User: The surface this nanobody covers is mostly a run of beta strands, with aromatic and charged side chains and loops at its edges. The target is a nicotinic acid mononucleotide adenyltransferase from a Marinimicrobia bacterium, possibly just one domain.

Target: MRNYLIISLLFLSVGFCQQIIHTTAYENGNIKSITYYNKTRNGLEKVKYEQYYKNGQKMEEITFKDDKQVGKWTFYNIDGSVRGVIEY

Starting binder: QVQLVESGGGLVQAGGSLRLSCAASRSISSLIRMGWYRQAPGKQRELVADILIDGSTNYADSVKGRFTIARDNAKNTAYLQMNSLKPEDTAVYYCNAVKPRGGRVELWGQGTQVTVSS

Folding the sequences together gives this model.
């Protein structure tokens, strides 16, 4: 079964950009992952990634730096508490 | 590219124990998270346990107190000790790892069958 992204267009600002979102889901319909891209003249630039537990609670969150270099990586316990933060 | 290879699966009677290993083809010191997922027939793949680079562990409620995850950076291996096995633990068990280089890279092993007979 395929999950397809829903494109959210937020703003045009100085430096024209669009945000593209790709989602996946568990079979119960809960969000499994969300990947955030900025669309630029040179292609898609990944800016954020979120992964979720099956119960809907966030499992991890990554902000990207320098194109694809990881800036901050946050992990959560299944109860929602922060488990660890790693910065690069 | 890092490759993950599981071993240690097999057939065991209820109440028994197995130890799964996940050998990495390169150093695991850069792997931010290593873990085990399992998939039983007709079910989706579910998280069993994981361990972060700082040593912190997280377990599914169904395995707490029975399973123990560990990582050994010197041997480039992660382990899942499974005690007090139940028929409902029967599944294919997959090693999983996440590393940050080149963005988020998720790695999966080929899977190893665990069968618990009653």
């Amino acid at each position: 079964m395929r999950n397809y992204l829903i494109i959210s267009l937020l703003f045009l600002s100085v430096g024209f950009c669009q945000q593209i979102i790709h989602t996946t889901a568990y079979e119960n319909g809960n969000i499994k992952s969300i990947t955030y891209y900025n669309k630029t003249r040179n292609g898609l630039e990944k800016v954020k990634y979120e992964q979720y537990y099956k119960n809907g609670q966030k499992m991890e969150e990554i902000t990207f730096k320098d194109d694809k270099q990881v800036g901050k990586w946050t992990f959560y316990n299944i109860d929602g508490s922060v488990r660890g933060v790693i910065e690069y | 590219q890092v490759q993950l290879v599981e071993s240690g699966g097999g057939l065991v009677q209820a109440g028994g124990s197995l130890r799964l290993s996940c050998a990495a083809s390169r150093s695991i010191s850069s792997l931010i998270r290593m873990g085990w997922y399992r998939q039983a027939p007709g079910k989706q793949r579910e998280l069993v346990a994981d361990i972060l680079i700082d040593g912190s562990t997280n377990y599914a409620d169904s395995v707490k107190g029975r399973f123990t995850i560990a990582r050994d950076n010197a041997k480039n291996t992660a382990y899942l000790q499974m005690n007090s096995l139940k028929p409902e633990d029967t599944a294919v068990y997959y090693c999983n790892a996440v590393k940050p280089r080149g963005g988020r890279v998720e790695l999966w092993g080929q899977g190893t069958q665990v069968t618990v007979s009653s």

How should I read the outcomes?

Model: All structures and binding effects here are computed predictions, not measurements. Each variant makes swaps in the binder and is compared with the baseline, the best design so far. Numbering is sequential along each chain, with no antibody scheme.

User: Start with L52P + G103Y, that is, L52->P + G103->Y. In CDR2, L52 rests against target F75 and R83; in CDR3, G103 makes a backbone hydrogen bond with target K68. Does the pair help or harm?

Model: It harms predicted binding badly, leaving no reliable placement on the target. Proline may distort CDR2, or tyrosine may crowd the backbone pairing; either could be responsible.

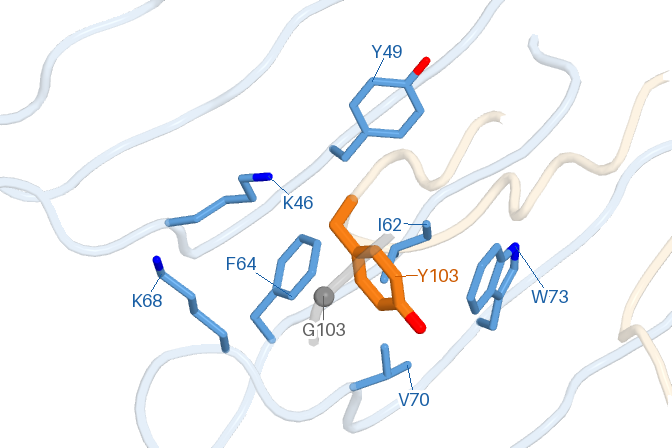
G103->Y laid onto the baseline pose near target K68, V70 and W73, with the old side chain gray, the new one orange and target residues blue. In every panel, a dashed line is a polar contact in that particular model; the text goes by what most predictions agree on, which may be fewer bonds.

User: D50 in CDR2 forms a salt bridge and a backbone hydrogen bond with target R83. P100 in CDR3 sits against target V70, W73 and Y88. How would D50->Q + P100->Y fare?

Model: Likely far worse than the baseline, with no dependable pose. Glutamine removes a complementary charge and tyrosine replaces a compact, rigid ring, but their effects can't be separated.

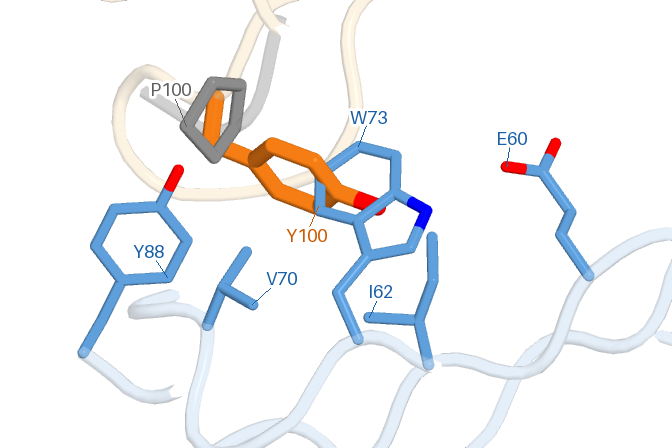
P100->Y laid onto the baseline pose, near target V70, W73 and Y88.

User: Will L52->Q alone, changing the leucine against target F75 and R83, let the binder engage more strongly?

Model: No, far less strongly, the prediction says, and the binding mode becomes uncertain. A polar amide probably substitutes poorly for leucine against a phenyl ring and the arginine's hydrocarbon stem.

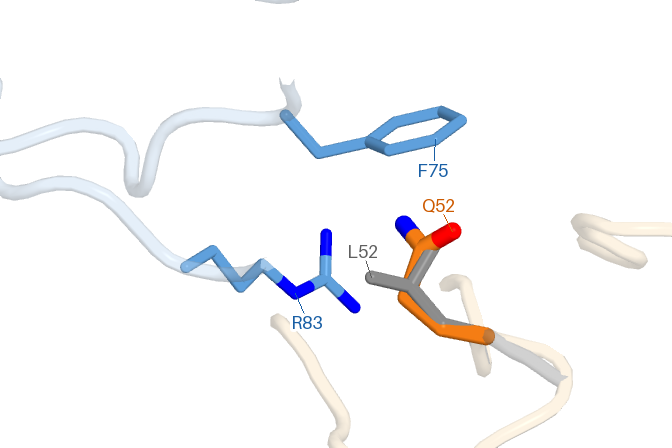
L52->Q laid onto the baseline pose, beside target F75 and R83.

User: L52->A + G102->R changes that leucine and a CDR3 glycine that grazes target K68. Help or harm?

Model: Severe harm is predicted, with no convincing complex. Alanine may leave a gap over target F75, and arginine could repel target K68, though neither is tested alone.

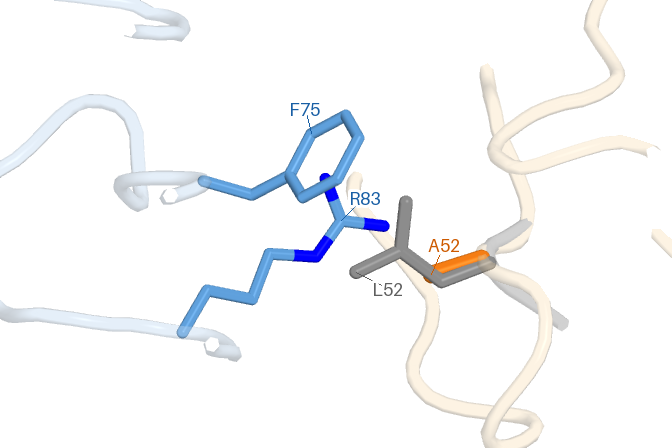
L52->A laid onto the baseline pose, beside target F75 and R83.

User: S29 in CDR1 has no lasting contact with the target. Were the binder to carry S29->L, how would it do?

Model: Likely better, so this becomes the baseline. L29 also stays off the target, but binder G102 gains a backbone hydrogen bond with target K68. The effect may be indirect, through the way the loops settle.

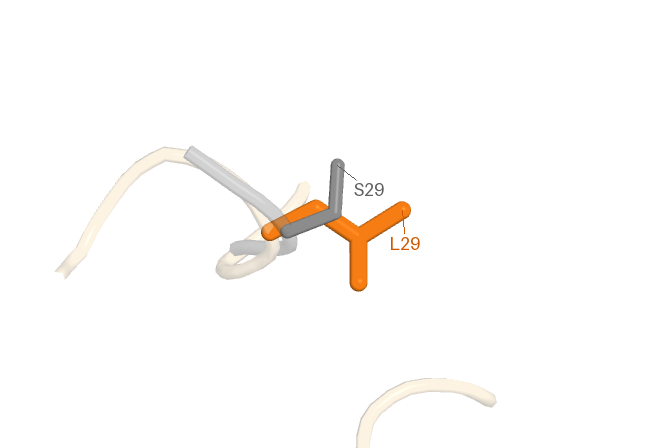
S29->L, with no target residue close enough to draw.

User: N58 in CDR2 hydrogen-bonds to target Y53 and lies against I78 and R83. Will N58->A strengthen binding?

Model: No, predicted binding is about as strong, and the baseline stays. Alanine only brushes target R83, which suggests that the asparagine's contacts are dispensable.

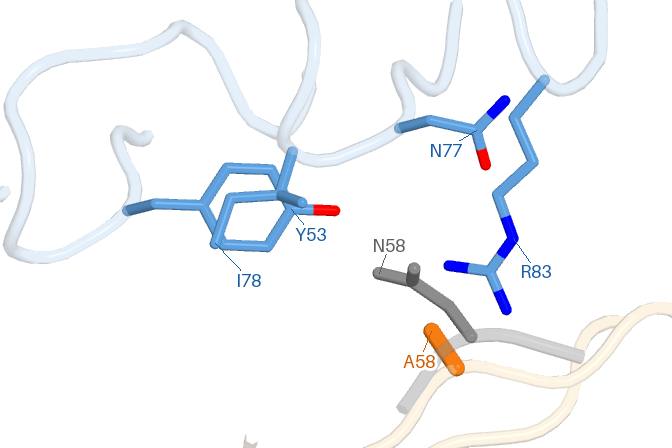
N58->A near target Y53, I78 and R83.

User: Its neighbor T57 makes only glancing contact with target R83. Tell me plainly whether T57->V helps or harms.

Model: Neither, really, in the prediction, so it isn't kept. Valine has a similar shape and the same marginal contact; the hydroxyl seems to matter little.

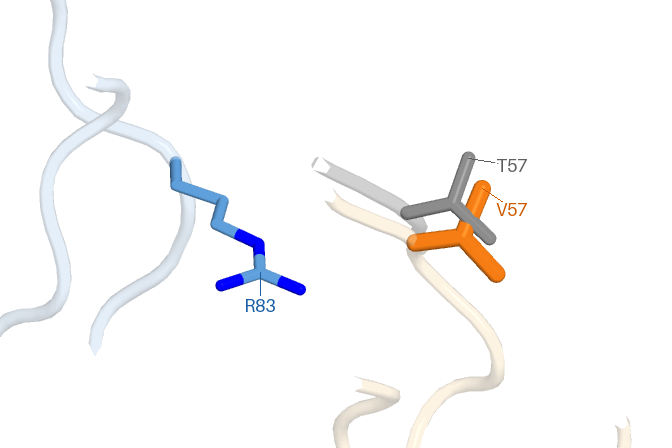
T57->V beside target R83.

User: Back to N58, with its bond to target Y53 and packing on I78 and R83. How would N58->K compare?

Model: Likely worse than the baseline. Lysine keeps the Y53 bond and R83 packing, but loses I78 and brings positive charge close to R83. Since alanine also loses I78 without penalty, repulsion is the likelier cause.

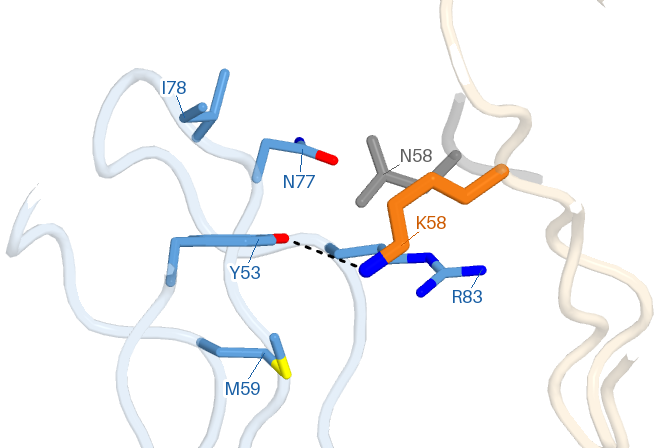
K58, from N58->K, near target Y53, I78 and R83.

User: S56 in CDR2 hydrogen-bonds to target R83 through both backbone and side chain. Will S56->F give a tighter grip?

Model: No, a weaker one is expected. The backbone bond survives, but phenylalanine has no hydroxyl for the other and adds no packing in return, which probably explains the loss.

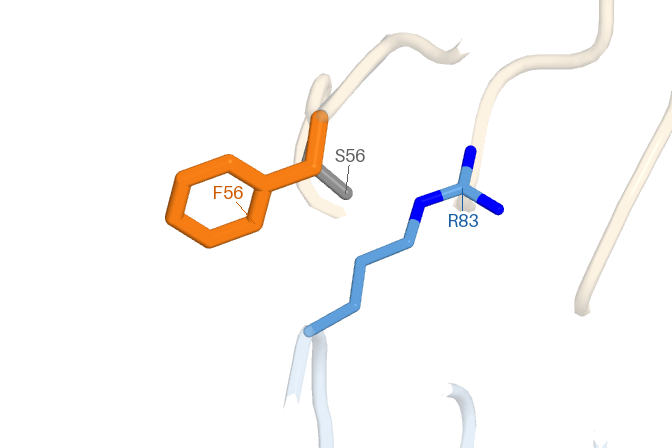
S56->F beside target R83.

User: In CDR1, L31 has no steady contact, while I32 leans on target F75 and I86. Does L31->M + I32->V help or harm?

Model: It helps in the prediction, and both swaps join the baseline. M31 stays off the target, while V32 keeps F75 and I86 and also reaches W73. The smaller side chain may seat better, though methionine could contribute indirectly.

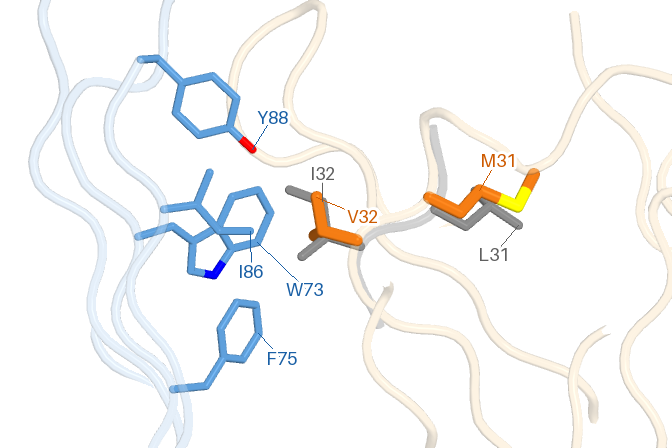
L31->M + I32->V, with target W73, F75, I86 and Y88.

User: Now V32 touches target W73, F75 and I86, and its neighbor R33 lies against F75. How would V32->A + R33->I fare?

Model: Likely far worse, with no trustworthy pose. Alanine may be too small for that hydrophobic patch, or isoleucine may fail to cover F75 as the long arginine does.

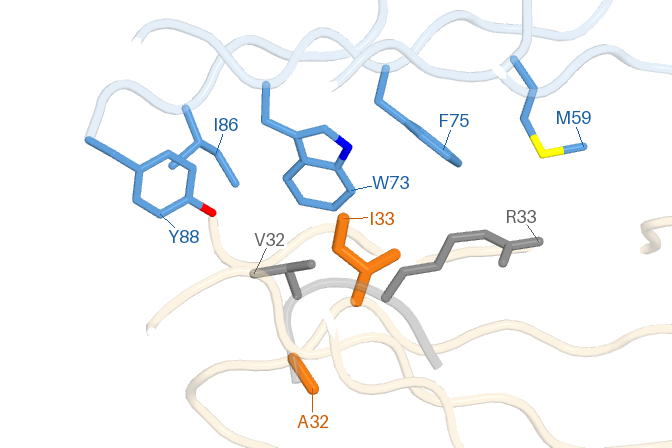
V32->A + R33->I near target W73, F75 and I86.

User: V98 in CDR3 rests on target W73. Will V98->F let the binder engage more strongly?

Model: No, far less strongly by prediction, and no clear docking emerges. Aromatic rings can pair well, but this space probably has room only for something compact.

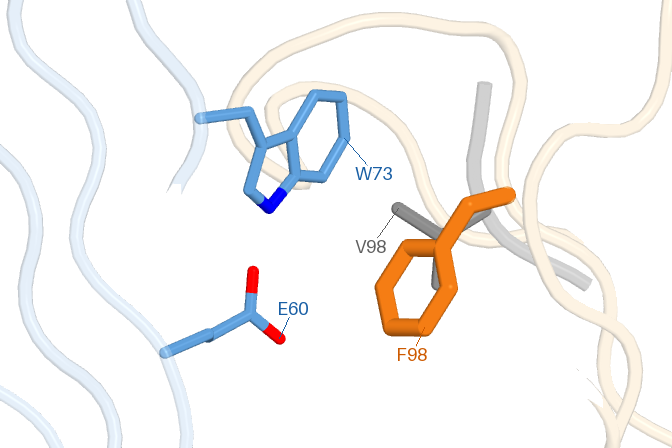
V98->F laid onto the baseline pose, near target E60 and W73.

User: R104 in CDR3 lies along target Y49, I62 and W73 and forms a salt bridge with E60. Is R104->E a help or a harm?

Model: A large predicted harm, with the pose left in doubt. Glutamate would face target E60 with a like charge, and it is probably too short to reproduce the packing.

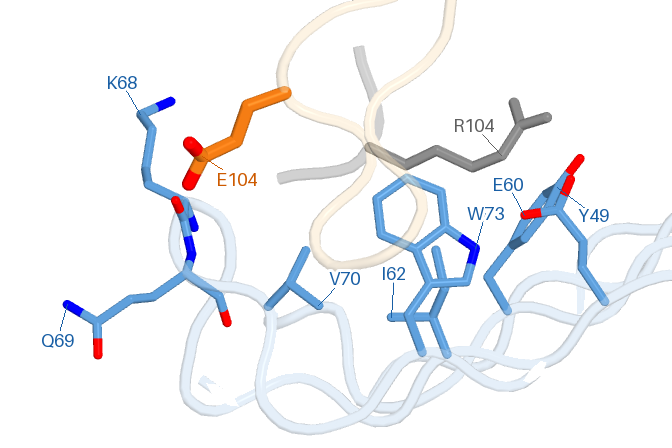
R104->E laid onto the baseline pose, near target Y49, E60, I62 and W73.

User: L52 still covers target F75 and R83, while N58 bonds to target Y53 and touches R83. How would the binder do with L52->I + N58->P?

Model: Likely far worse than the baseline, without a credible pose. Isoleucine branches closer to the backbone and may fit differently, while proline could disrupt the local strand. The blame can't be assigned.

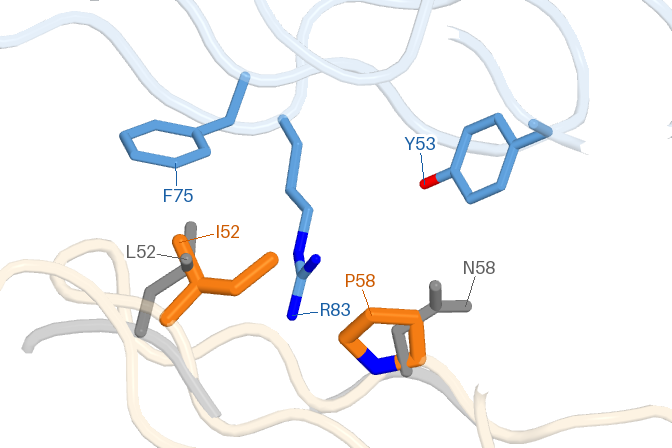
L52->I + N58->P laid onto the baseline pose, near target Y53, F75 and R83.

User: I51 in CDR2 only skims target R83. Will I51->L make binding stronger?

Model: No, it is predicted to be far weaker, with no settled placement. The contacts don't explain this. I51 may support the nanobody's own fold, positioning D50 and L52 on either side.

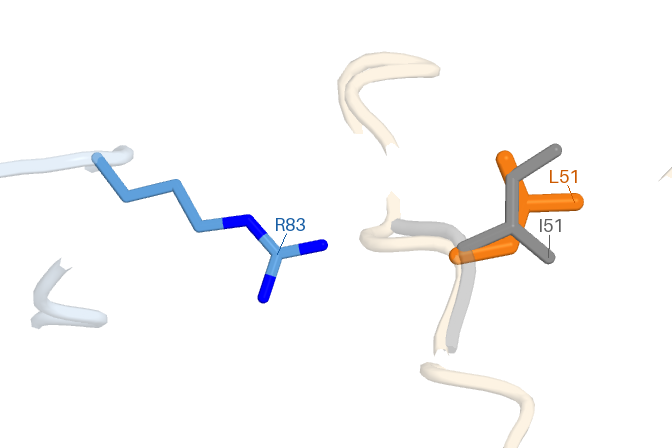
I51->L laid onto the baseline pose, near target R83.

User: D50 makes its salt bridge with target R83. Tell me plainly what D50->R does.

Model: It greatly harms predicted binding, and the complex can't be modelled reliably. A bulky positive side chain facing target R83 would presumably turn attraction into repulsion.

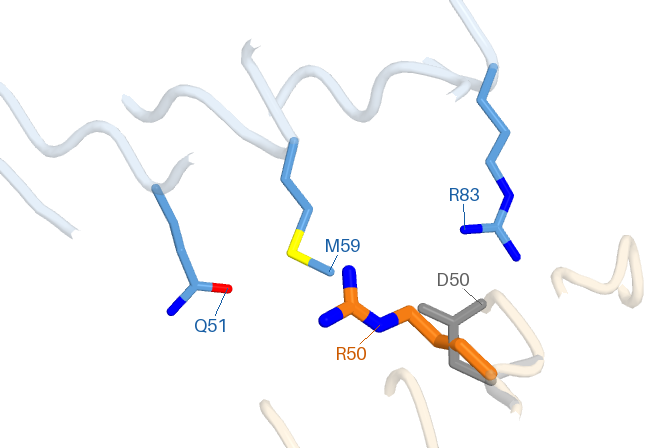
D50->R laid onto the baseline pose, near target Q51, M59 and R83.

User: And with D50->E at that same salt bridge to target R83, how would it fare?

Model: Likely far worse too, again with no dependable pose. The charge is preserved, so the extra methylene probably spoils the fit. This position seems to need aspartate's length as well as its charge.

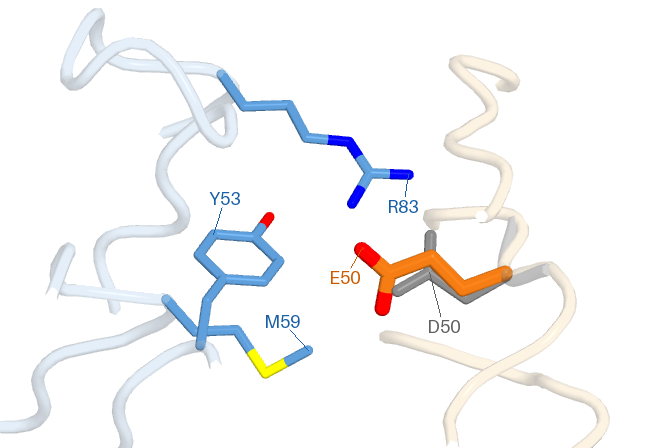
D50->E laid onto the baseline pose, near target Y53, M59 and R83.

User: Will L52->G, removing the side chain against target F75 and R83, improve the hold?

Model: No, the predicted hold is far weaker, and no firm pose appears. Glycine offers no packing and may loosen the loop. Every variant that replaces this leucine fares badly, suggesting that both its shape and its hydrophobicity matter.

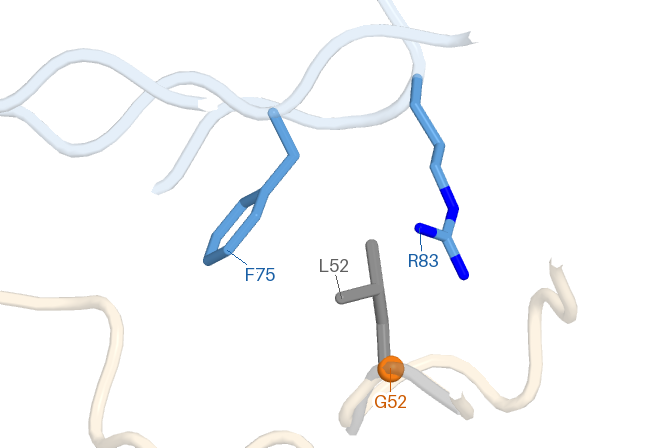
L52->G laid onto the baseline pose, beside target F75 and R83.

User: D54 in CDR2 has no persistent target contact, and N58 bonds to target Y53 and rests on R83. Does D54->S + N58->A help or harm?

Model: It helps predicted binding, and both swaps are carried forward. S54 stays off the target and A58 just grazes R83, so the contacts don't explain the gain. N58->A alone is neutral on an earlier baseline, which hints at D54->S, but that swap is never isolated.

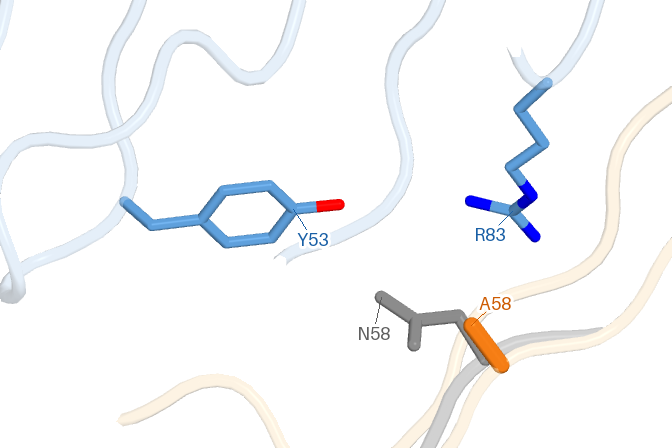
N58->A near target Y53 and R83.

User: Which design comes out best overall?

Model: That last variant, carrying S29->L + L31->M + I32->V + D54->S + N58->A. It is predicted to bind far better than the start, with a confidently modelled interface.

Final binder: QVQLVESGGGLVQAGGSLRLSCAASRSILSMVRMGWYRQAPGKQRELVADILISGSTAYADSVKGRFTIARDNAKNTAYLQMNSLKPEDTAVYYCNAVKPRGGRVELWGQGTQVTVSS

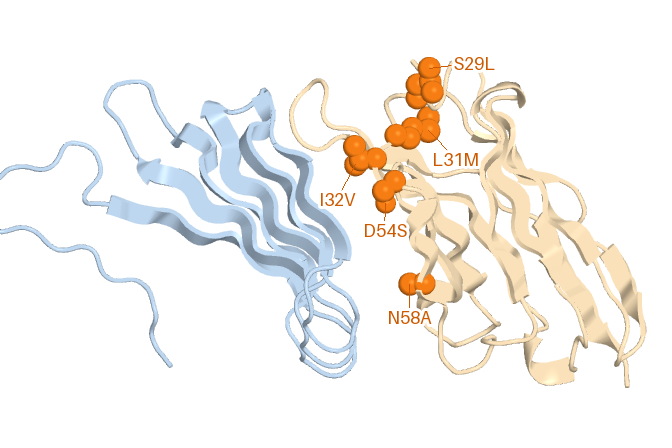
The whole final complex, with the target pale blue, the binder pale orange and side chains that differ from the start as orange spheres.

User: So what does this target want from a binder?

Model: The predictions favor close-fitting cover for target W73 and F75. Binder V32 touches both, along with I86; V98 rests on W73; and P100 meets V70, W73 and Y88. Binder L52 spans F75 and R83, while R33 also lies on F75, despite its charge being near R83.

They also favor specific partners for the target's charges: a short acidic D50 and a small hydroxyl-bearing S56 for target R83, and a long basic R104 that pairs with target E60 while covering Y49, I62 and W73. At the edges, binder G103 pairs with the backbone of target K68, and framework Q44 hydrogen-bonds to target E27.

The swaps to avoid are added positive charge near target R83, an acid at binder 104, aromatic bulk at 56 or 98, and even conservative changes at 50 or 51. Leucine is best kept at 52. Positions 57 and 58 tolerate valine and alanine respectively. The predicted gains come from swaps in CDR1 and the outskirts of CDR2, mostly at residues with little direct contact, while the anchors around target W73, F75, R83 and E60 keep their chemical character.